Substitutions in a nanobody against a Pseudomonas PilZ domain-containing protein

The target is a PilZ domain-containing protein from Pseudomonas: MGQLDQQYSEKRDFIRMTVDAEVTATARGQRIQATCHDLSGNGIQLRAKCDWALGEKVEVHLPSHSQELADYNAMTEVVRVEELPDGYRILGLSVIRP

The starting nanobody, numbered sequentially along its chain: EVQLVESGGGLVQPGGSLRLSCAASGRTDSIDAMAWFRQAPGQEREFVAGIFIFLEFPLYADSVRGRFTNSRDNSKNTLYLQMNSLRAEDTAVYYCAADDPGSDGDVKEPEGYAYWGQGTLVTVSS

Predicted structure:
Amino acid sequence: MGQLDQQYSEKRDFIRMTVDAEVTATARGQRIQATCHDLSGNGIQLRAKCDWALGEKVEVHLPSHSQELADYNAMTEVVRVEELPDGYRILGLSVIRP
Amino acid sequence: EVQLVESGGGLVQPGGSLRLSCAASGRTDSIDAMAWFRQAPGQEREFVAGIFIFLEFPLYADSVRGRFTNSRDNSKNTLYLQMNSLRAEDTAVYYCAADDPGSDGDVKEPEGYAYWGQGTLVTVSS
């Protein structure tokens, strides 16, 4: 199997920020630590050891970057799952808007 | 289309404070990110502060962290920048920017933003 064609810069059609920070995620009463890879106004990408699946409602607690603002909580829904070794998953989360 | 209007600039002494406002109007329901940039004479436009609207997640350039506060009125399409402990190097034209659904890029890069205001001048001088 040869190397798959690598994309030049891939357009993702949204403004985003790479974070690589620890966050807390909660679903079905289970609270876990996760790594936030990036975030945007619409979505959050997490890496976590979990069995959460498409459609799961996940509350994400993001620490504030400013001393003058409270930490954030965002309600999300799992819209993408990529399985990784050792029980880890990459979750694509869509932010639920009020 | 979206229109952005900055206000609140002016002349202030070092150590002083100003509050900038950016009022957004038009088809604002698709805005996901807003940011403040500034440009001093002879320099490139530089990121100051930003926010992801629905997360209400603010972020700051290192040069202003701890001195500037970015916030948004939940009931209005208005972004604020509270600037405290102003320094001479903060002198610049401050621009407000917003995305649209076709925008792509990093929040700190000006090229990804679709809409820009006309700017408001902040002068910090003894």

Nothing here is measured in a laboratory: the structures are computed, and each effect is judged from the predicted interface.

What happens when the binder carries tyrosine in place of Phe52, in CDR2? The substitution is predicted to diminish binding, so the starting nanobody remains the working design. Phe52 rests against the target's Ile15, Arg16, Met17, Leu39, Ser40 and Gly41. Such close surroundings may leave no room for an added hydroxyl, although the variant cannot be placed reliably enough to confirm this.

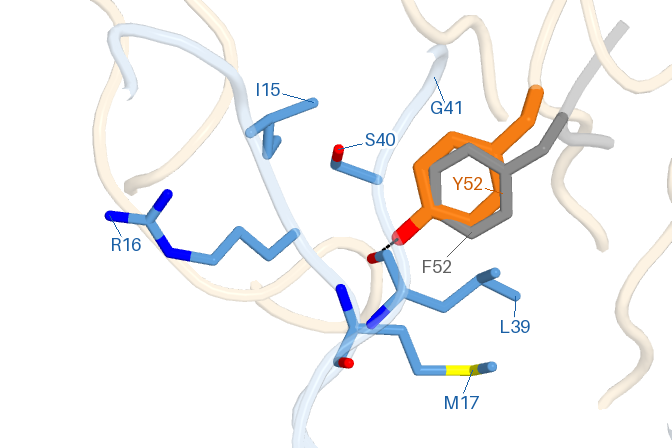
Tyrosine (orange) in place of the binder's Phe52 (gray), with target residues Ile15 to Met17 and Leu39 to Gly41 in blue. Throughout, dashed lines are the polar contacts of just the one model drawn; a bond that most other predictions lack is treated as absent in the text.

How does isoleucine in place of Phe57, also in CDR2, fare? It is predicted to be tolerated, without a gain, and is not kept. Phe57 lies against the target's Met17, Leu39 and Tyr72 and makes a backbone hydrogen bond to Tyr72. Another hydrophobic side chain may serve about as well, but the isoleucine's position is uncertain.

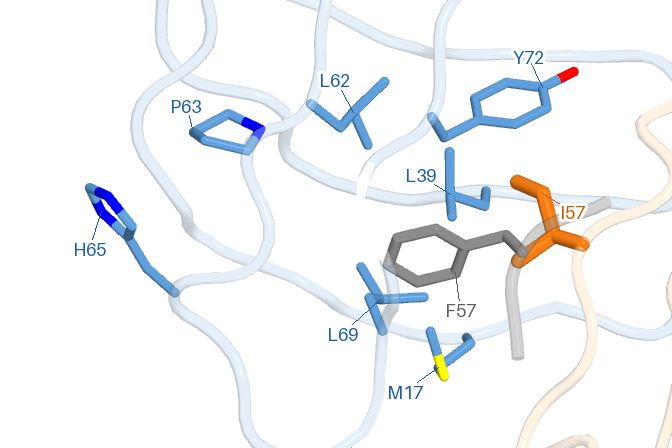
Isoleucine in place of Phe57, with target residues including Met17, Leu39, Leu62 and Tyr72.

What does tyrosine in place of Phe54 do in CDR2? Predicted binding is about the same, and the working design stands. Phe54 leans on the target's Arg97, a contact that tyrosine's ring could plausibly preserve, though there is no dependable structure of the variant to show it.

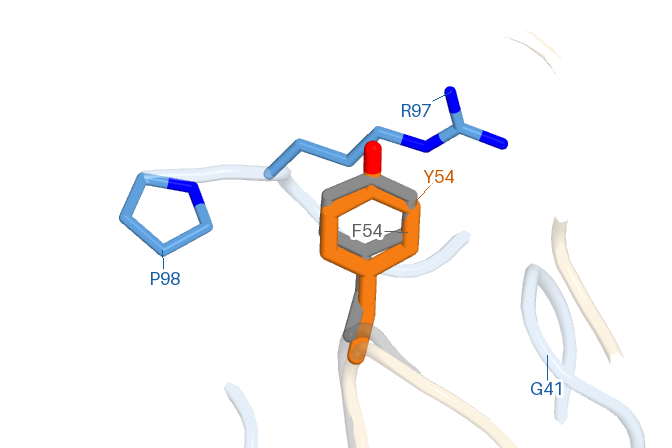
Tyrosine in place of Phe54, with the target's Gly41, Arg97 and Pro98.

What is the effect of leucine in place of Asp32, in CDR1? The modelled interface improves, and this variant becomes the working design. Aspartate forms a hydrogen bond to the target's Asn42 and a salt bridge with its Arg97, whereas leucine simply rests against Asn42. The binder's Phe54 also gains a backbone hydrogen bond with target Gly41, and its Leu55 reaches target Ile44. One inference is that the aspartate's polar bonds do not repay the cost of stripping water from its charge.

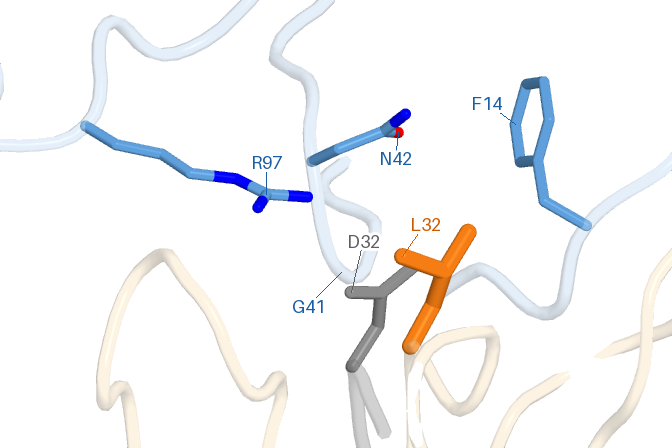
Leucine in place of Asp32, with the target's Phe14, Gly41, Asn42 and Arg97.

What follows from combining isoleucine in place of Phe52, tyrosine in place of Phe54 and, in CDR3, serine in place of Gly102? The combination is computed to be unfavorable and is dropped. Beforehand, Phe52 spans the target's Ile15 to Met17 and Leu39 to Gly41, Phe54 meets its Gly41, Asn42 and Arg97, and Gly102 grazes its Asp13. The variant's own contacts are uncertain. Losing the well-enclosed Phe52 ring is a plausible cause, but no substitution can be singled out.

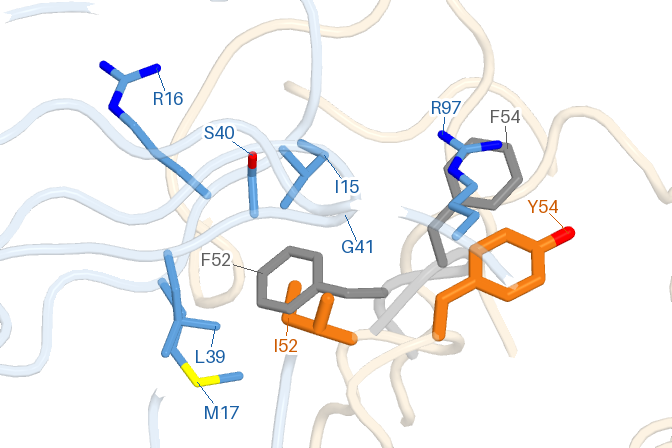
Isoleucine in place of Phe52 and tyrosine in place of Phe54, with target residues including Ile15, Met17, Leu39 and Arg97.

How does the binder respond to glutamate in place of Ala33, in CDR1? The substitution is computed to be neutral, and alanine stays. Alanine's contact with the target's Ile15 fades to a light touch with glutamate. The binder's Phe52 also loses Ile15, and its Phe54 loses the backbone bond to target Gly41. These losses leave the unchanged outcome unexplained.

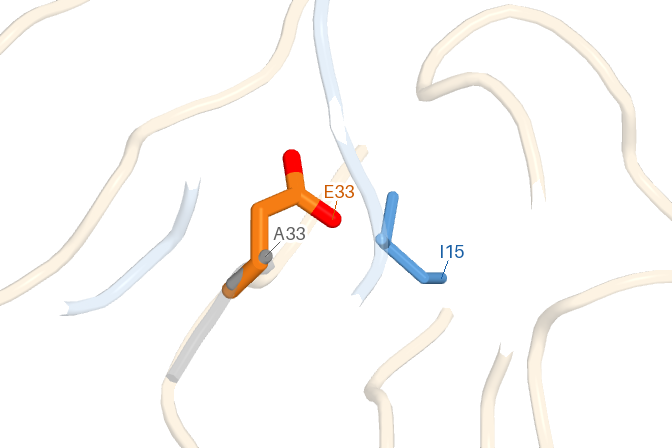
Glutamate in place of Ala33, with the target's Ile15.

What comes of alanine in place of Asp99, in CDR3? It is predicted to boost binding and is carried forward. Both residues contact the target's Ile15, but a methyl group probably suits that hydrocarbon side chain better than a carboxylate does. Other contacts rearrange and may contribute: the binder's Leu55 trades target Ile44 for Gly43, and its Phe57 gains target Leu62. Meanwhile its Ala33 loses Ile15, and its Phe54 gives up the backbone bond to target Gly41.

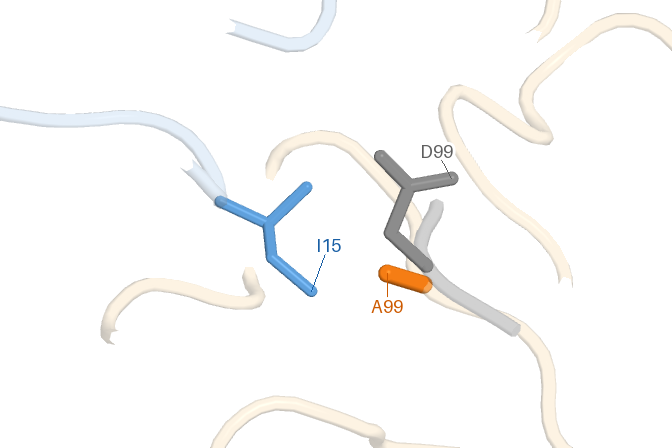
Alanine in place of Asp99, with the target's Ile15.

What does glutamate in place of Leu32 do in CDR1? The modelled interface deteriorates, so leucine is retained. In the working design, Leu32 now sits against the target's Phe14 and Gly41, which glutamate only brushes. Both acidic residues tried here fare worse than leucine, suggesting that this patch prefers a nonpolar partner to a negative charge.

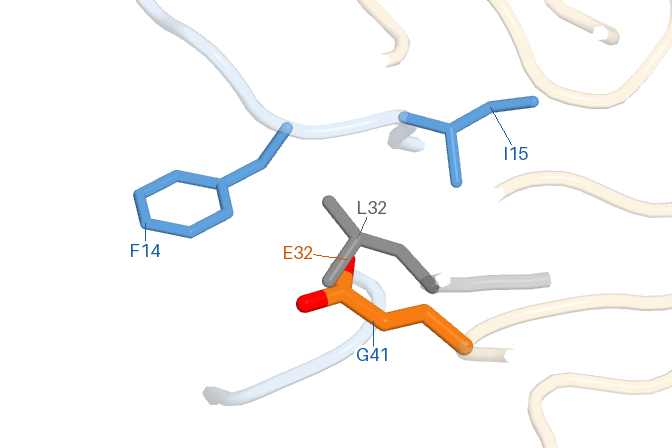
Glutamate in place of Leu32, with the target's Phe14, Ile15 and Gly41.

How does isoleucine in place of Val107, in CDR3, turn out? Predicted binding hardly changes, and the working design keeps valine. Either residue touches the target's Ile15 and Met17 and pairs with the backbone of its Arg16, although isoleucine no longer packs against Arg16. Elsewhere, the binder's Phe57 gains target Met17 while its Leu32 loses target Gly41. The two side chains, both hydrophobic and suited to an extended backbone, appear to do much the same job.

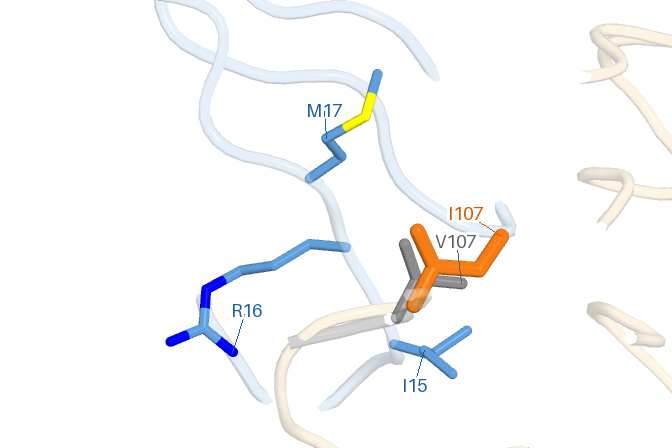
Isoleucine in place of Val107, with the target's Ile15, Arg16 and Met17.

What happens with aspartate in place of Pro101, in CDR3? It is predicted to be tolerated, leaving the working design as it is. Proline rests on the target's Phe14, while aspartate only skims Phe14 and the neighboring Asp13. The binder's Asp104 picks up a contact with Phe14, which may offset the loss.

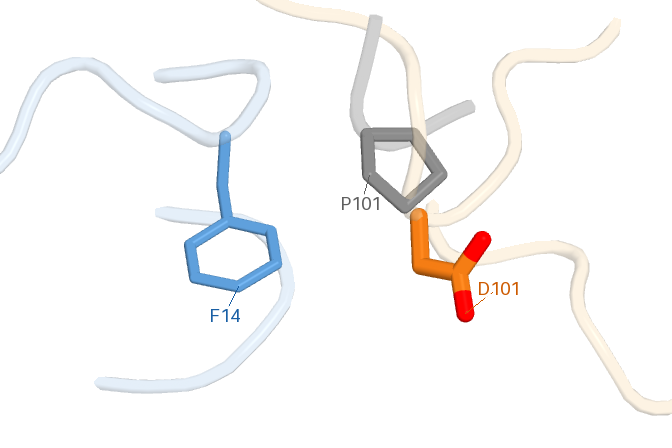
Aspartate in place of Pro101, with the target's Phe14.

What is the result of arginine in place of Phe54, in CDR2? The substitution is computed to be favorable and joins the working design. At this stage Phe54 has only glancing contacts with the target's Gly41, Val95 and Arg97. Arginine lightly touches target Gly41, Asn42, Ser94, Val95 and Pro98, and the binder's Glu56 comes to rest against Pro98. A flexible, charged side chain may suit this loosely packed spot better than either aromatic ring, but such light contacts do not settle the reason.

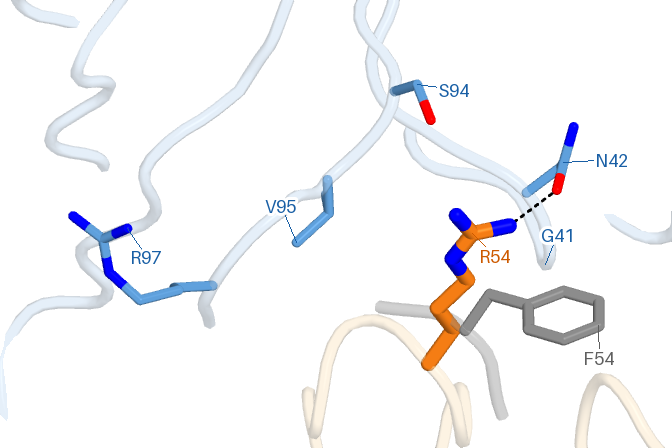
Arginine in place of Phe54, with the target's Gly41, Asn42, Ser94, Val95 and Arg97.

How does glycine in place of Ala114, in CDR3, fare? The modelled interface is neither better nor worse, and alanine remains. Neither residue makes a lasting contact with the target, so removing the methyl group presumably takes little from the interface.

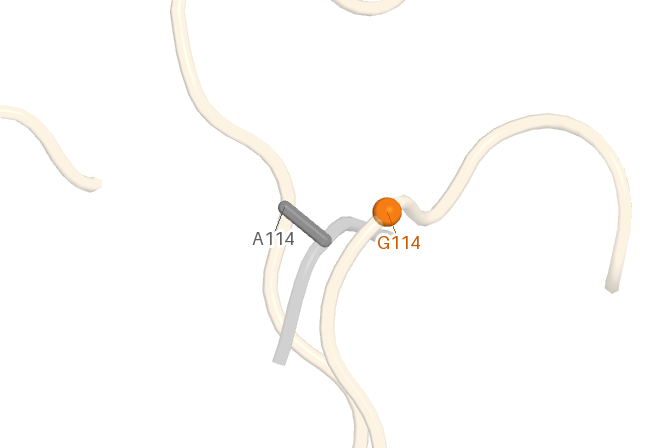
Glycine in place of Ala114, with no target residue near enough to be drawn.

What comes of tryptophan in place of Phe57, in CDR2? It is predicted to diminish binding sharply and is discarded. Both rings contact the target's Leu39, Leu62 and Tyr72, and the binder's Ser103 even gains a backbone hydrogen bond with target Ile15, so the contacts do not account for the drop. Given that isoleucine is tolerated in the starting nanobody, the site may accept moderate hydrophobic bulk yet fit the larger indole poorly.

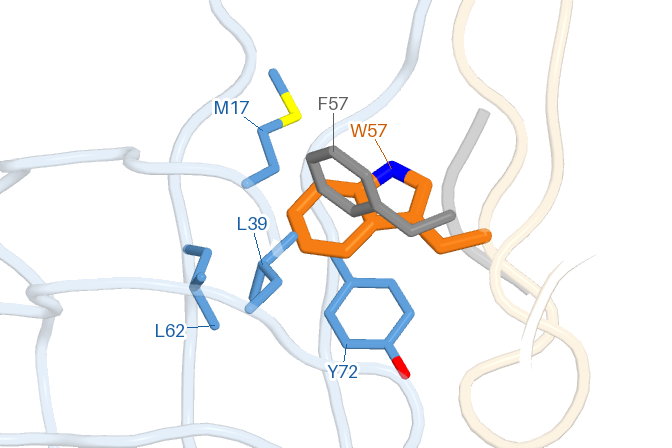
Tryptophan in place of Phe57, with the target's Met17, Leu39, Leu62 and Tyr72.

What is the effect of valine in place of Leu55, in CDR2? It is predicted to be severely damaging, so leucine stays. Leu55 nestles against the target's Leu39 and Val95 and makes a backbone hydrogen bond to its Tyr72. Valine is shorter and branches nearer the backbone, so it may fill this space badly, though the variant yields no trustworthy placement to check.

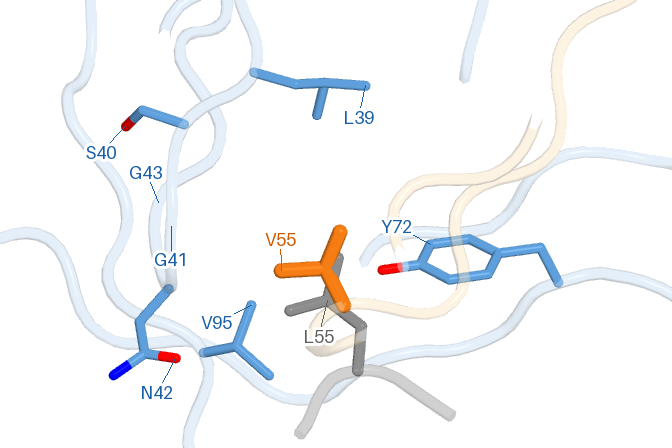
Valine in place of Leu55, with target residues including Leu39, Tyr72 and Val95.

What happens with threonine in place of Leu55? The modelled interface deteriorates greatly, and the working design is unchanged. Threonine keeps the target's Val95 and the bond to its Tyr72, but leaves Leu39 for target Asn42, Gly43 and Ile44. The binder shifts: its Phe57 reaches target Val23 and Cys36 and its Pro58 meets Tyr72, while its Phe52 loses target Arg16 and Gly41 and its Leu32 also loses Gly41. Since nonpolar valine also does badly, the short, branched shape they share is a likelier cause than the hydroxyl.

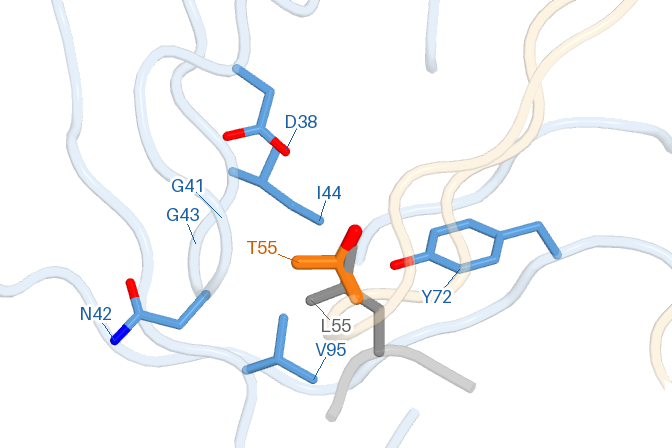
Threonine in place of Leu55, with target residues including Asn42, Gly43, Ile44, Tyr72 and Val95.

What follows from combining aspartate in place of Pro101, serine in place of Asp104 and isoleucine in place of Val107, all in CDR3? The set is predicted to be advantageous, and all three are kept. Position 101 loosens its contact with target Phe14, and position 104 stays against target Asp13. Ile107 keeps target Ile15, Met17 and the backbone bond with Arg16, though not the packing on Arg16. The binder's Phe57 gains Met17, and its Ser103 bonds to the backbone of Ile15.

Asp101 and Ile107 are each neutral alone in an earlier working design, which hints that Ser104 helps by removing a negative charge beside the target's Asp13. Serine is not tested alone, however, so the credit belongs to the combination.

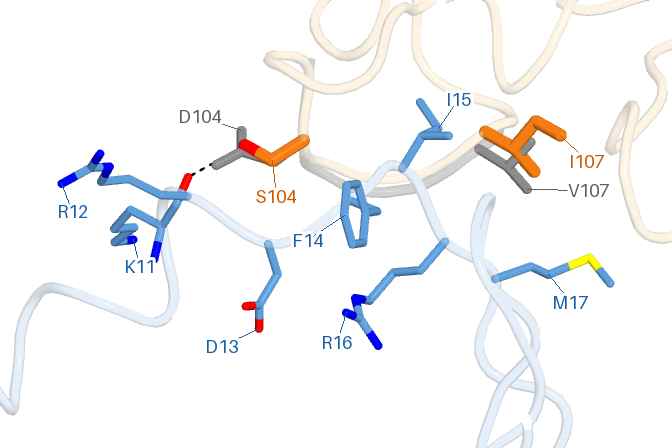
Isoleucine in place of Val107 and serine in place of Asp104, with the target's Lys11 to Met17.

How does the binder fare with phenylalanine in place of Leu32, methionine in place of Phe52 and alanine in place of Ser104, one in each CDR? The variant is computed to be strongly unfavorable and is set aside. Position 32 still meets target Phe14 and Gly41, and position 104 still meets target Asp13. Met52 retains the target's Arg16, Met17, Leu39 and Ser40 but loses its Ile15 and Gly41. The binder's Ser103 loses its bond to Ile15 and its Ile107 loses Met17, while its Leu55 gains target Asn42. A flexible chain may be a poor substitute for the flat Phe52 ring, but the three effects cannot be separated.

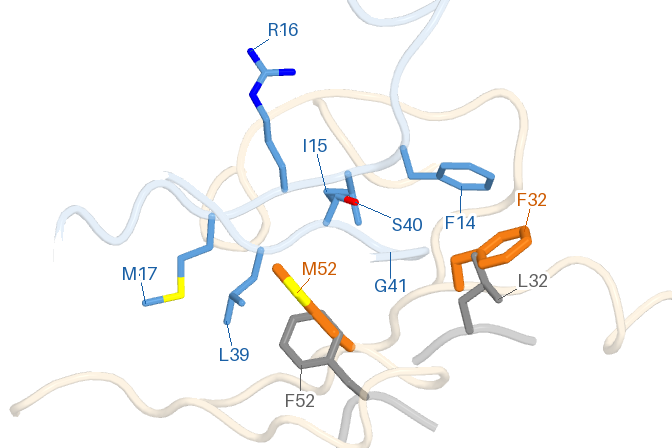
Methionine in place of Phe52 and phenylalanine in place of Leu32, with the target's Phe14 to Met17 and Leu39 to Gly41.

The best design overall carries Leu32, Arg54, Ala99, Asp101, Ser104 and Ile107, and its confidently modelled interface is predicted to be far better than the starting one: EVQLVESGGGLVQPGGSLRLSCAASGRTDSILAMAWFRQAPGQEREFVAGIFIRLEFPLYADSVRGRFTNSRDNSKNTLYLQMNSLRAEDTAVYYCAAADDGSSGDIKEPEGYAYWGQGTLVTVSS

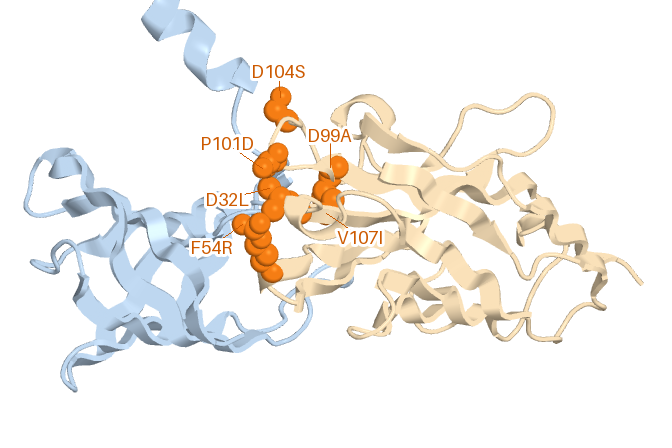
The final complex, with the target in pale blue, the binder in pale orange and the side chains that differ from the start as orange spheres.

The predictions favor a binder whose CDR2 fits hydrophobic side chains of particular shapes around the target's Leu39. Phe52 bridges the target's Ile15 to Met17 and Leu39 to Gly41 segments, and every variant replacing it fares worse, although only tyrosine is tested alone. Position 55 favors leucine against target Leu39 and Val95. Position 57 suits phenylalanine against target Leu62 and Tyr72, with isoleucine tolerated in the starting nanobody.

Around this core, the favored binder has leucine at 32 against target Phe14, alanine at 99 against target Ile15, and arginine at the lightly engaged position 54. In CDR3, the backbones of Ser103, Gly105 and Ile107 pair with the target's Ile15 and Arg16. Valine or isoleucine serves at 107, and Asp101, Ser104 and Ile107 are favored as a set. The predictions argue against acidic residues at 32, aspartate at 99, tyrosine at 52 and, most strongly, valine or threonine at 55 and tryptophan at 57.